# Editing a minibinder against an NADH:ubiquinone oxidoreductase 30 kDa subunit domain

An arginine projects from a loop at this binding site, near hydrophobic strand residues and a helix bearing glutamates. The target is an NADH:ubiquinone oxidoreductase 30 kDa subunit domain-containing protein from an Actinomycetes bacterium, and the binder is a helical protein of 71 residues. Every structure and binding outcome here comes from computation rather than experiment.

Target sequence: MTQIPTRIDAVQWAQYFAKLAINEMTWFDFLTVIDRGEGLEVIVRVVNIASNESALVSTTVTQEVTSLTATYPGAGWYEREAQEMFGVTFIGLDDGRPLLHRSHTQGSPMRKSVTL

Starting binder: SLEERAEALRRFGRRVFEELGGPDDPALRAFYEREVERVIEVAVNFPREEAERAVDSQVRAIYRFWRRRNQ

The predicted pose of the binder on its target:
Amino acid sequence: MTQIPTRIDAVQWAQYFAKLAINEMTWFDFLTVIDRGEGLEVIVRVVNIASNESALVSTTVTQEVTSLTATYPGAGWYEREAQEMFGVTFIGLDDGRPLLHRSHTQGSPMRKSVTL
Amino acid sequence: SLEERAEALRRFGRRVFEELGGPDDPALRAFYEREVERVIEVAVNFPREEAERAVDSQVRAIYRFWRRRNQ
Repeated sequence: MTQIPTRIDAVQWAQYFAKLAINEMTWFDFLTVIDRGEGLEVIVRVVNIASNESALVSTTVTQEVTSLTATYPGAGWYEREAQEMFGVTFIGLDDGRPLLHRSHTQGSPMRKSVTL
Repeated sequence: SLEERAEALRRFGRRVFEELGGPDDPALRAFYEREVERVIEVAVNFPREEAERAVDSQVRAIYRFWRRRNQ
């Protein structure tokens, strides 16, 4: 069986996942990024824990995409990882929480910069 | 055939990782295997050159990420 993601427009990213969560796709499995050359393909898999059904969804962006952490708190770790690896910005990722404070008070600037 | 393409991409990725000097570290190996396999599951549907570019880019990103965290 091929693993072809459902491709959606970046402007519908957060809304699409909010609908998936309402339809019981409540487990965040992973997020990864594929460098397609002219753009970055962000790929996410979410799972209905009860049925074991999953959804694989992608969008192509150049620099930024809305964070999924408002819907899936577990997305945050993967989104920060992707920022460090590929330089993509997840809008709303920190949402003003103490993690940003930790980065500014004791954190390393390397965690906030593009990794090379 | 998709399985054959996937295996070819796995070999390609391992070659890139070894050329970068990828250390024999179990945690890095586990991270590499997980991340590269996820990319391959999608990239098997790309044209060969694009698939290899995607894997190459991922392996290099993994290596850079690991090195920065282990310095």

All edits are in the binder. Each mutant is built on the running best, initially the starting design, and compared with it.

## Phe46Arg

Binder Phe46 sits in a loop and rests against target Arg36. According to the prediction, Phe46Arg makes the binder far worse at holding the target. No reliable complex emerges, perhaps because a ring lying against arginine gives way to a repelling positive charge.

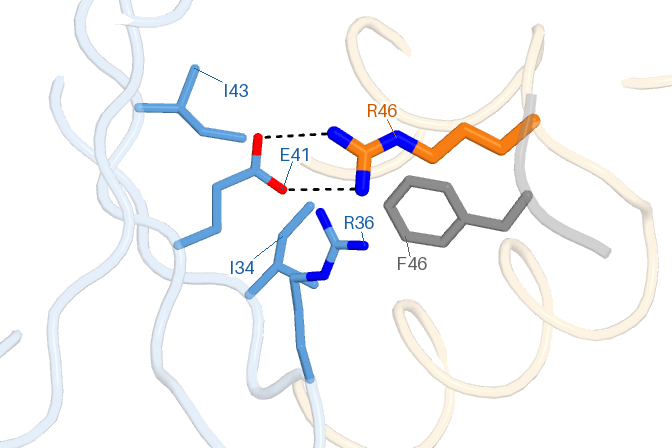
Phe46Arg with target Ile34, Arg36 and Ile43, showing the old side chain in gray, the new in orange and target residues in blue. Only one of the repeated predictions is pictured each time, with dashes for its possible hydrogen bonds; only those that persist from model to model count as bonds in the text.

## Pro23Glu and Glu35Phe

Binder loop residue Pro23 has no consistent target contact, while Glu35, in helix 2, hydrogen-bonds to target Thr32 near the like-charged target Glu81. Together, Pro23Glu and Glu35Phe make predicted binding much weaker. The binder's placement becomes uncertain, and losing either the hydrogen bond or proline's rigidity could be responsible.

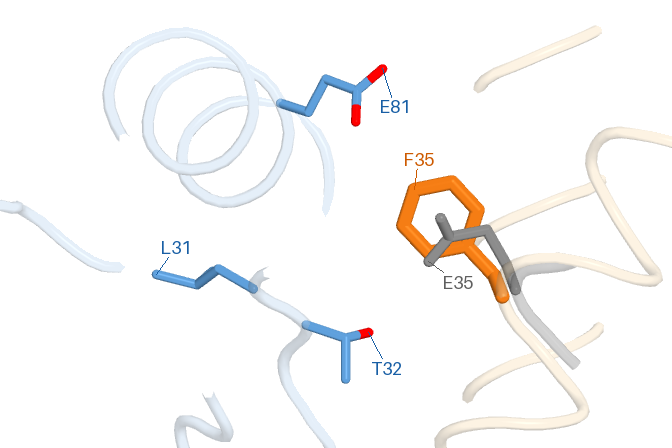
Glu35Phe with target Leu31, Thr32 and Glu81.

## Phe46Gln and Arg68Trp

Phe46Gln removes the ring beside target Arg36, and Arg68Trp replaces a helix 3 residue with no steady partner. The pair is predicted to weaken binding greatly. Without a dependable model of the complex, the lost ring and the added bulk are both suspects.

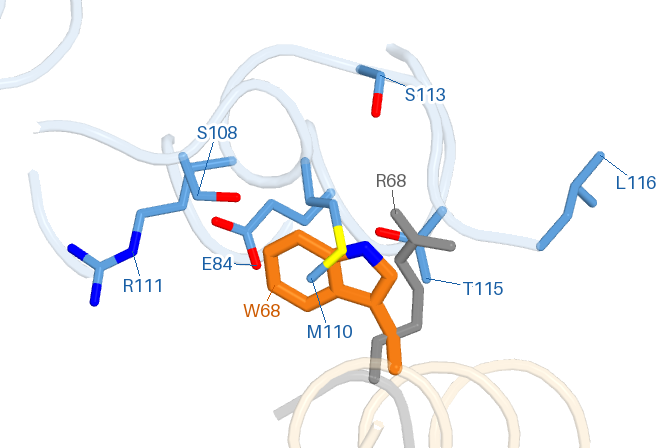
Arg68Trp overlaid on the earlier pose, with target Glu84, Arg111 and Leu116.

## Asn45Lys

Binder Asn45, at the end of helix 2, touches target Ile4. Once Asn45Lys is introduced, the modelled interaction weakens sharply. No clear binding mode remains, suggesting that a long, charged side chain suits this hydrophobic neighbour poorly.

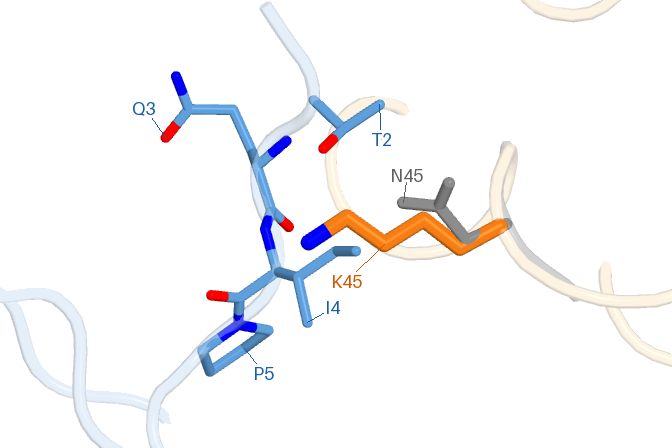
Asn45Lys overlaid on the earlier pose, with target Thr2 through Pro5.

## Gln58Asp

Binder Gln58, in helix 3, lies against target Phe86. According to the prediction, Gln58Asp leaves the binder much less able to hold the target. It cannot be placed reliably, possibly because aspartate is shorter and its charge is costly to bury beside a ring.

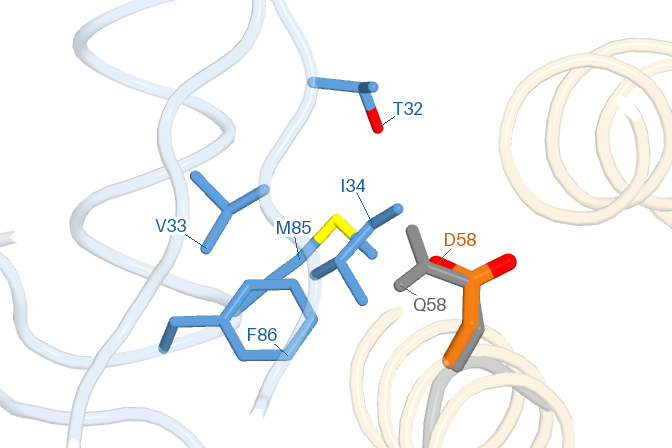
Gln58Asp overlaid on the earlier pose, with target Val33, Met85 and Phe86.

## Phe46Gln and Arg68Leu

Phe46Gln takes the ring away from target Arg36, while Arg68Leu changes a position lacking regular contact. These edits make computed binding far weaker, with no trustworthy pose. Glutamine 46 is a plausible common cause in this and its earlier pairing, although both also remove binder Arg68.

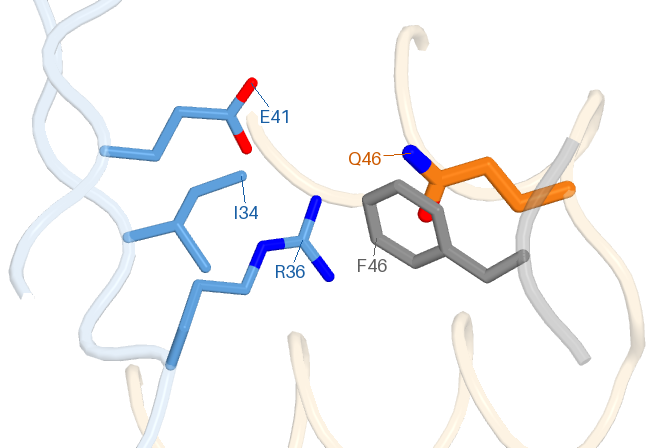
Phe46Gln with target Ile34, Arg36 and Glu41.

## Val42Ile and Asn45His

In binder helix 2, Val42 nestles among target Pro5, Ile34 and Ile43, and Asn45 meets target Ile4. Val42Ile with Asn45His is predicted to strengthen binding, and this mutant becomes the running best.

Ile42 keeps the same partners, while His45 reaches target Thr2 as well as Ile4. Binder Val44 also gains contact with target Thr2, and binder Ser57 hydrogen-bonds to target Asp35. Isoleucine may fill the hydrophobic patch more fully and histidine may cover more of the target's N-terminus, but their contributions cannot be separated.

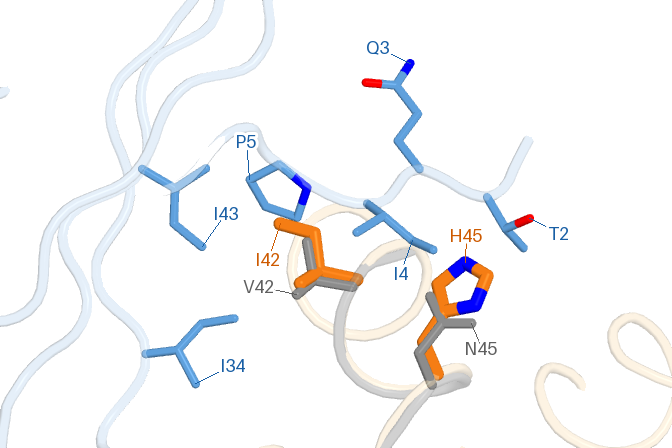
Val42Ile and Asn45His with target Thr2, Ile4, Pro5, Ile34 and Ile43.

## Glu41Phe

Binder Glu41, in helix 2, now touches target Met1. Once Glu41Phe is introduced, the predicted interaction weakens. Yet the ring meets target Met1, Thr2, Gln3 and Leu56, and binder Arg34 gains a salt bridge to target Glu81. These contacts do not explain the decline.

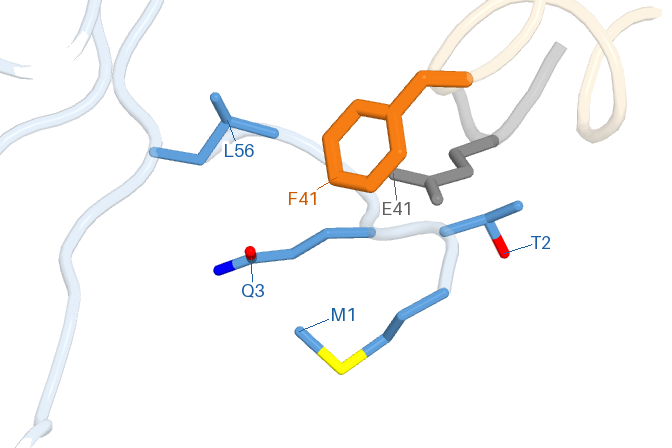
Glu41Phe with target Met1, Thr2, Gln3 and Leu56.

## Arg53Thr and Gln58Met

In binder helix 3, Arg53 has no lasting target contact and Gln58 rests on target Phe86. According to the prediction, Arg53Thr and Gln58Met make the binder better at holding the target, and both join the running best.

Thr53 touches target Arg36, and Met58 stays against target Phe86. Binder His45 gains a hydrogen bond to the backbone of target Gln3, while those from binder Glu35 and Ser57 disappear. The benefit could come from less positive charge near the target's arginine, a greasier partner for its phenylalanine, or both.

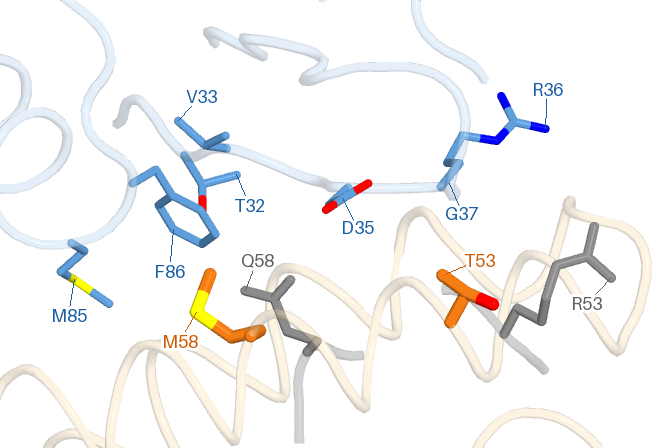
Arg53Thr and Gln58Met with target Asp35, Arg36, Met85 and Phe86.

## Ala54Leu and Met58Ala

Binder Ala54, in helix 3, only grazes target Ile34 and Asp35, while Met58 contacts target Phe86. Ala54Leu with Met58Ala makes predicted binding much weaker, and no convincing complex forms. Leucine may crowd the target strand, or alanine may leave a cavity.

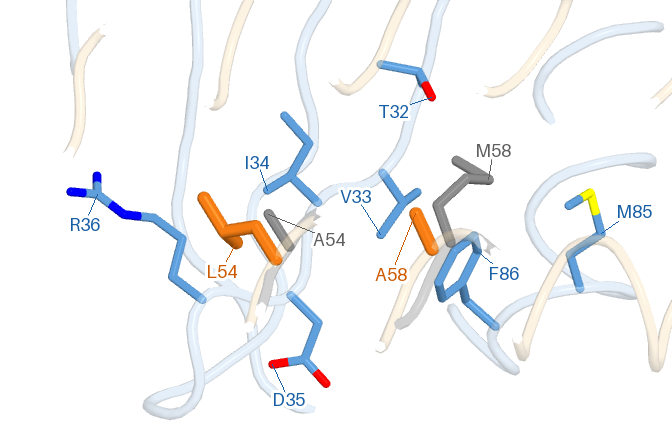
Ala54Leu and Met58Ala overlaid on the earlier pose, with target Ile34, Asp35 and Phe86.

## Phe46Gln

In the running best, Phe46 lies against both target Ile34 and Arg36. Phe46Gln alone is predicted to weaken binding severely, leaving the pose unresolved. This isolates the edit and suggests that a polar amide cannot replace the ring's broad nonpolar face.

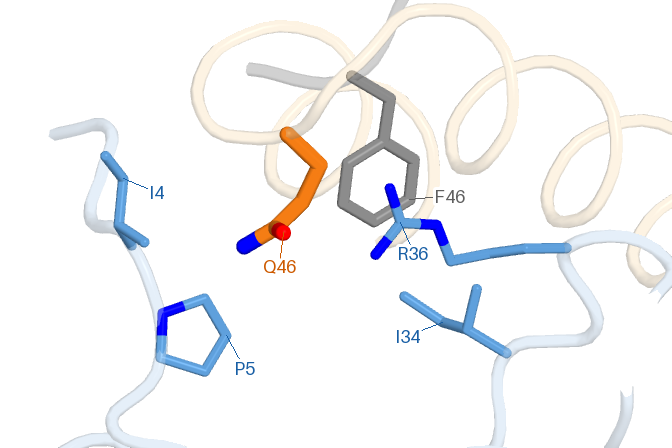
Phe46Gln overlaid on the earlier pose, with target Ile4, Pro5, Ile34 and Arg36.

## Glu41Phe and His45Asn

Binder Glu41 touches target Met1, and binder His45 lies along target Thr2, Gln3 and Ile4, hydrogen-bonding to Thr2 and the Gln3 backbone. Once Glu41Phe and His45Asn are introduced, the computed interaction weakens greatly and has no settled geometry. Glu41Phe alone costs less in an earlier design, so losing histidine probably adds to the damage.

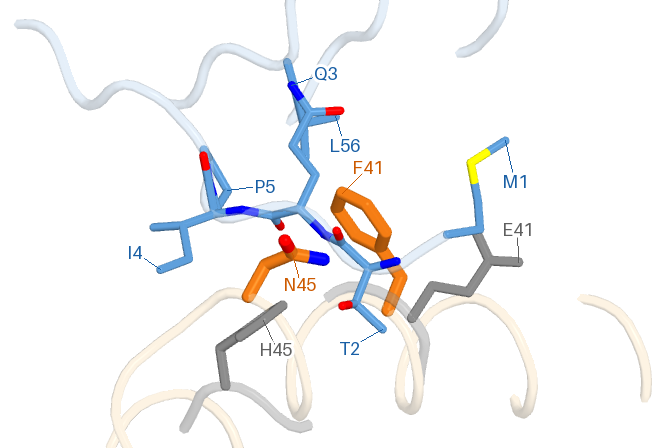
Glu41Phe and His45Asn overlaid on the earlier pose, with target Met1 through Pro5 and Leu56.

## Phe46Val and Phe65Val

Binder Phe46 covers target Ile34 and Arg36, while Phe65, in helix 3, covers target Glu84, Met85 and Leu116. According to the prediction, Phe46Val and Phe65Val make the binder's hold far worse. No credible pose is found. Valine is hydrophobic but may be too short at either site.

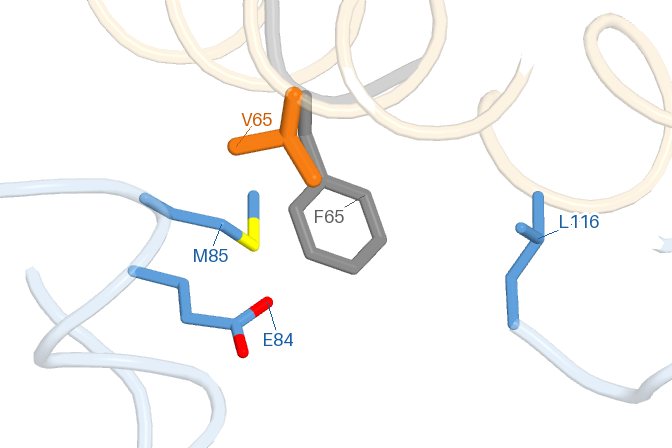
Phe65Val overlaid on the earlier pose, with target Glu84, Met85 and Leu116.

## Phe46Arg on the updated design

Phe46Arg now replaces a ring touching both target Ile34 and Arg36. The edit again makes predicted binding much weaker, with no reliable placement. The edits carried so far apparently cannot offset the lost packing and likely charge repulsion.

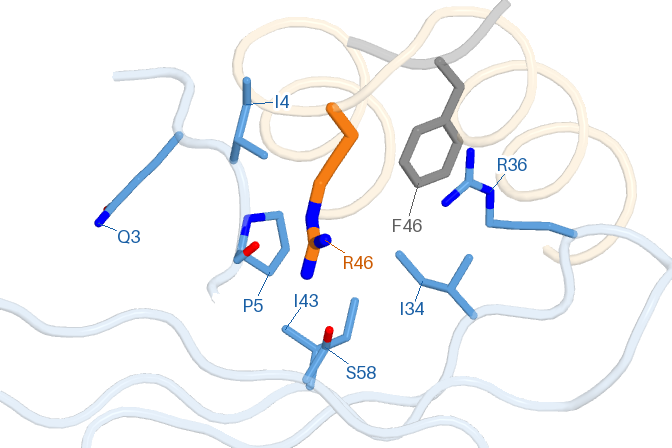
Phe46Arg overlaid on the earlier pose, with target Pro5, Ile34 and Arg36.

## Phe31Val

Binder Phe31, in helix 2, contacts target Glu81, Met85 and Leu116. Phe31Val is predicted to weaken binding. Valine keeps no consistent contact, probably for lack of reach. The binder shifts, gaining a backbone hydrogen bond between its Ala54 and target Asp35 but losing the bond from its His45 to target Gln3.

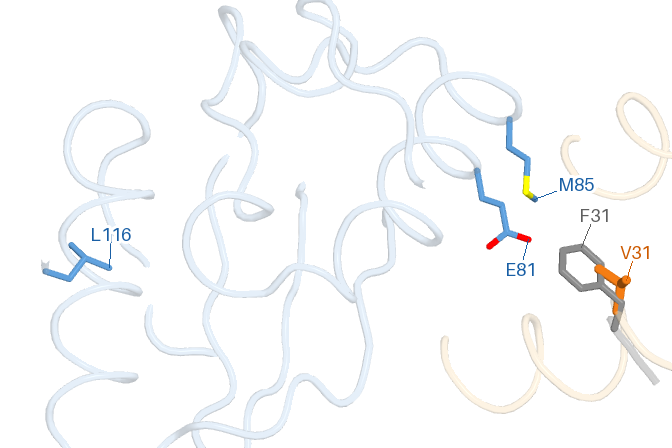
Phe31Val with target Glu81, Met85 and Leu116.

## Phe46Ala and Phe65Trp

Phe46Ala removes the ring on target Ile34 and Arg36, and Phe65Trp enlarges the one on target Glu84, Met85 and Leu116. With both introduced, the modelled interaction weakens drastically and no clear pose survives. Judging by the single edits at 46, alanine could suffice, so tryptophan's effect is unknown.

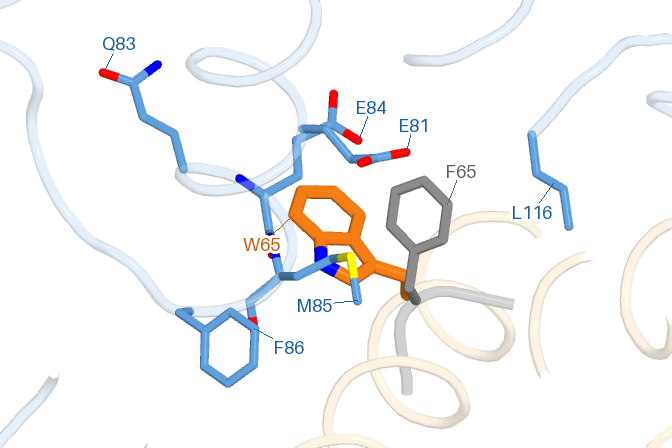
Phe65Trp overlaid on the earlier pose, with target Glu84, Met85 and Leu116.

## Phe46Tyr and Met58Asn

Phe46Tyr adds a hydroxyl to the ring against target Ile34 and Arg36, and Met58Asn shortens the side chain on target Phe86. According to the prediction, this mutant is far worse at holding the target.

Tyr46 keeps the ring's partners and hydrogen-bonds to the target's Glu41, but Asn58 only brushes target Phe86 and Thr32 through Asp35. The binder moves: its Phe31 leaves target Glu81 and Met85, and its His45 loses the bond to target Gln3. Poor packing at 58 seems the likelier cause, though neither edit is isolated.

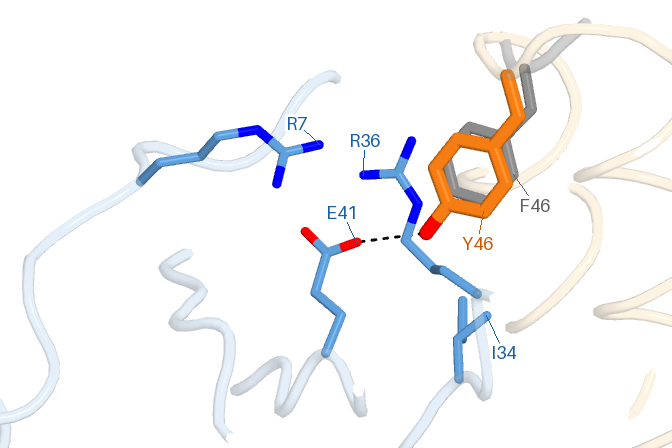
Phe46Tyr with target Arg7, Ile34, Arg36 and Glu41.

## Phe31Tyr

Phe31Tyr adds a hydroxyl to the ring against target Glu81, Met85 and Leu116. The edit makes predicted binding stronger and is kept. Tyr31 still touches target Glu81 and Leu116, though no longer Met85. Target Asp35 gains a backbone-to-backbone hydrogen bond with binder Ala54 and a hydrogen bond with binder Ser57. The tyrosine hydroxyl has no evident bonding partner on the target, so it may help indirectly by adjusting how the binder sits.

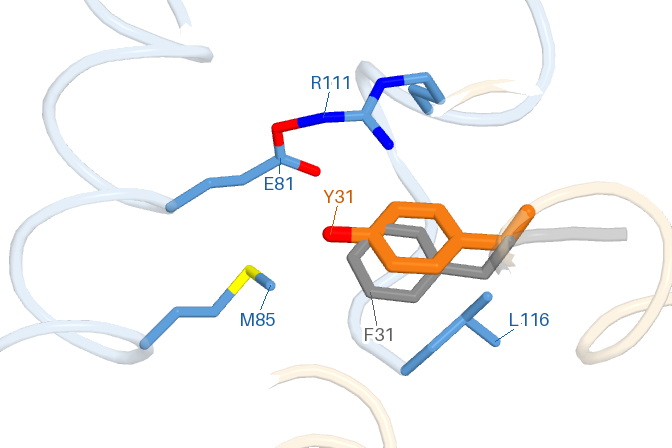
Phe31Tyr with target Glu81, Met85, Arg111 and Leu116.

## The final design and what the target wants

The overall best carries Phe31Tyr, Val42Ile, Asn45His, Arg53Thr and Gln58Met. It is predicted to bind far better than the starting design, with a confidently modelled interface.

Final binder: SLEERAEALRRFGRRVFEELGGPDDPALRAYYEREVERVIEIAVHFPREEAETAVDSMVRAIYRFWRRRNQ

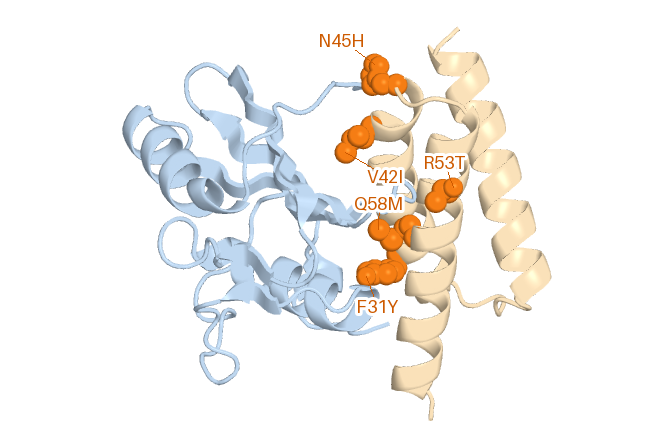
The final complex, with the target pale blue, the binder pale orange and side chains that differ from the start as orange spheres.

The predictions most clearly favor keeping phenylalanine at binder position 46, against target Ile34 and Arg36. Binder Glu50 forms a salt bridge with that arginine, and Thr53 packs beside it. The favored design also puts isoleucine at 42 on the hydrophobic patch, histidine at 45 by target Ile4 and methionine at 58 on target Phe86, though these and Thr53 all arrive in paired edits.

Facing the target's helix and Leu116, the predictions favor an aromatic ring at 31, preferably tyrosine. Binder Phe65, never edited alone, covers target Met85, and binder Arg68 pairs with target Glu84.

The predictions argue against arginine or glutamine at binder position 46, lysine at 45, aspartate at 58 and valine at 31. They also disfavor phenylalanine at 41, despite its wider contact with the target.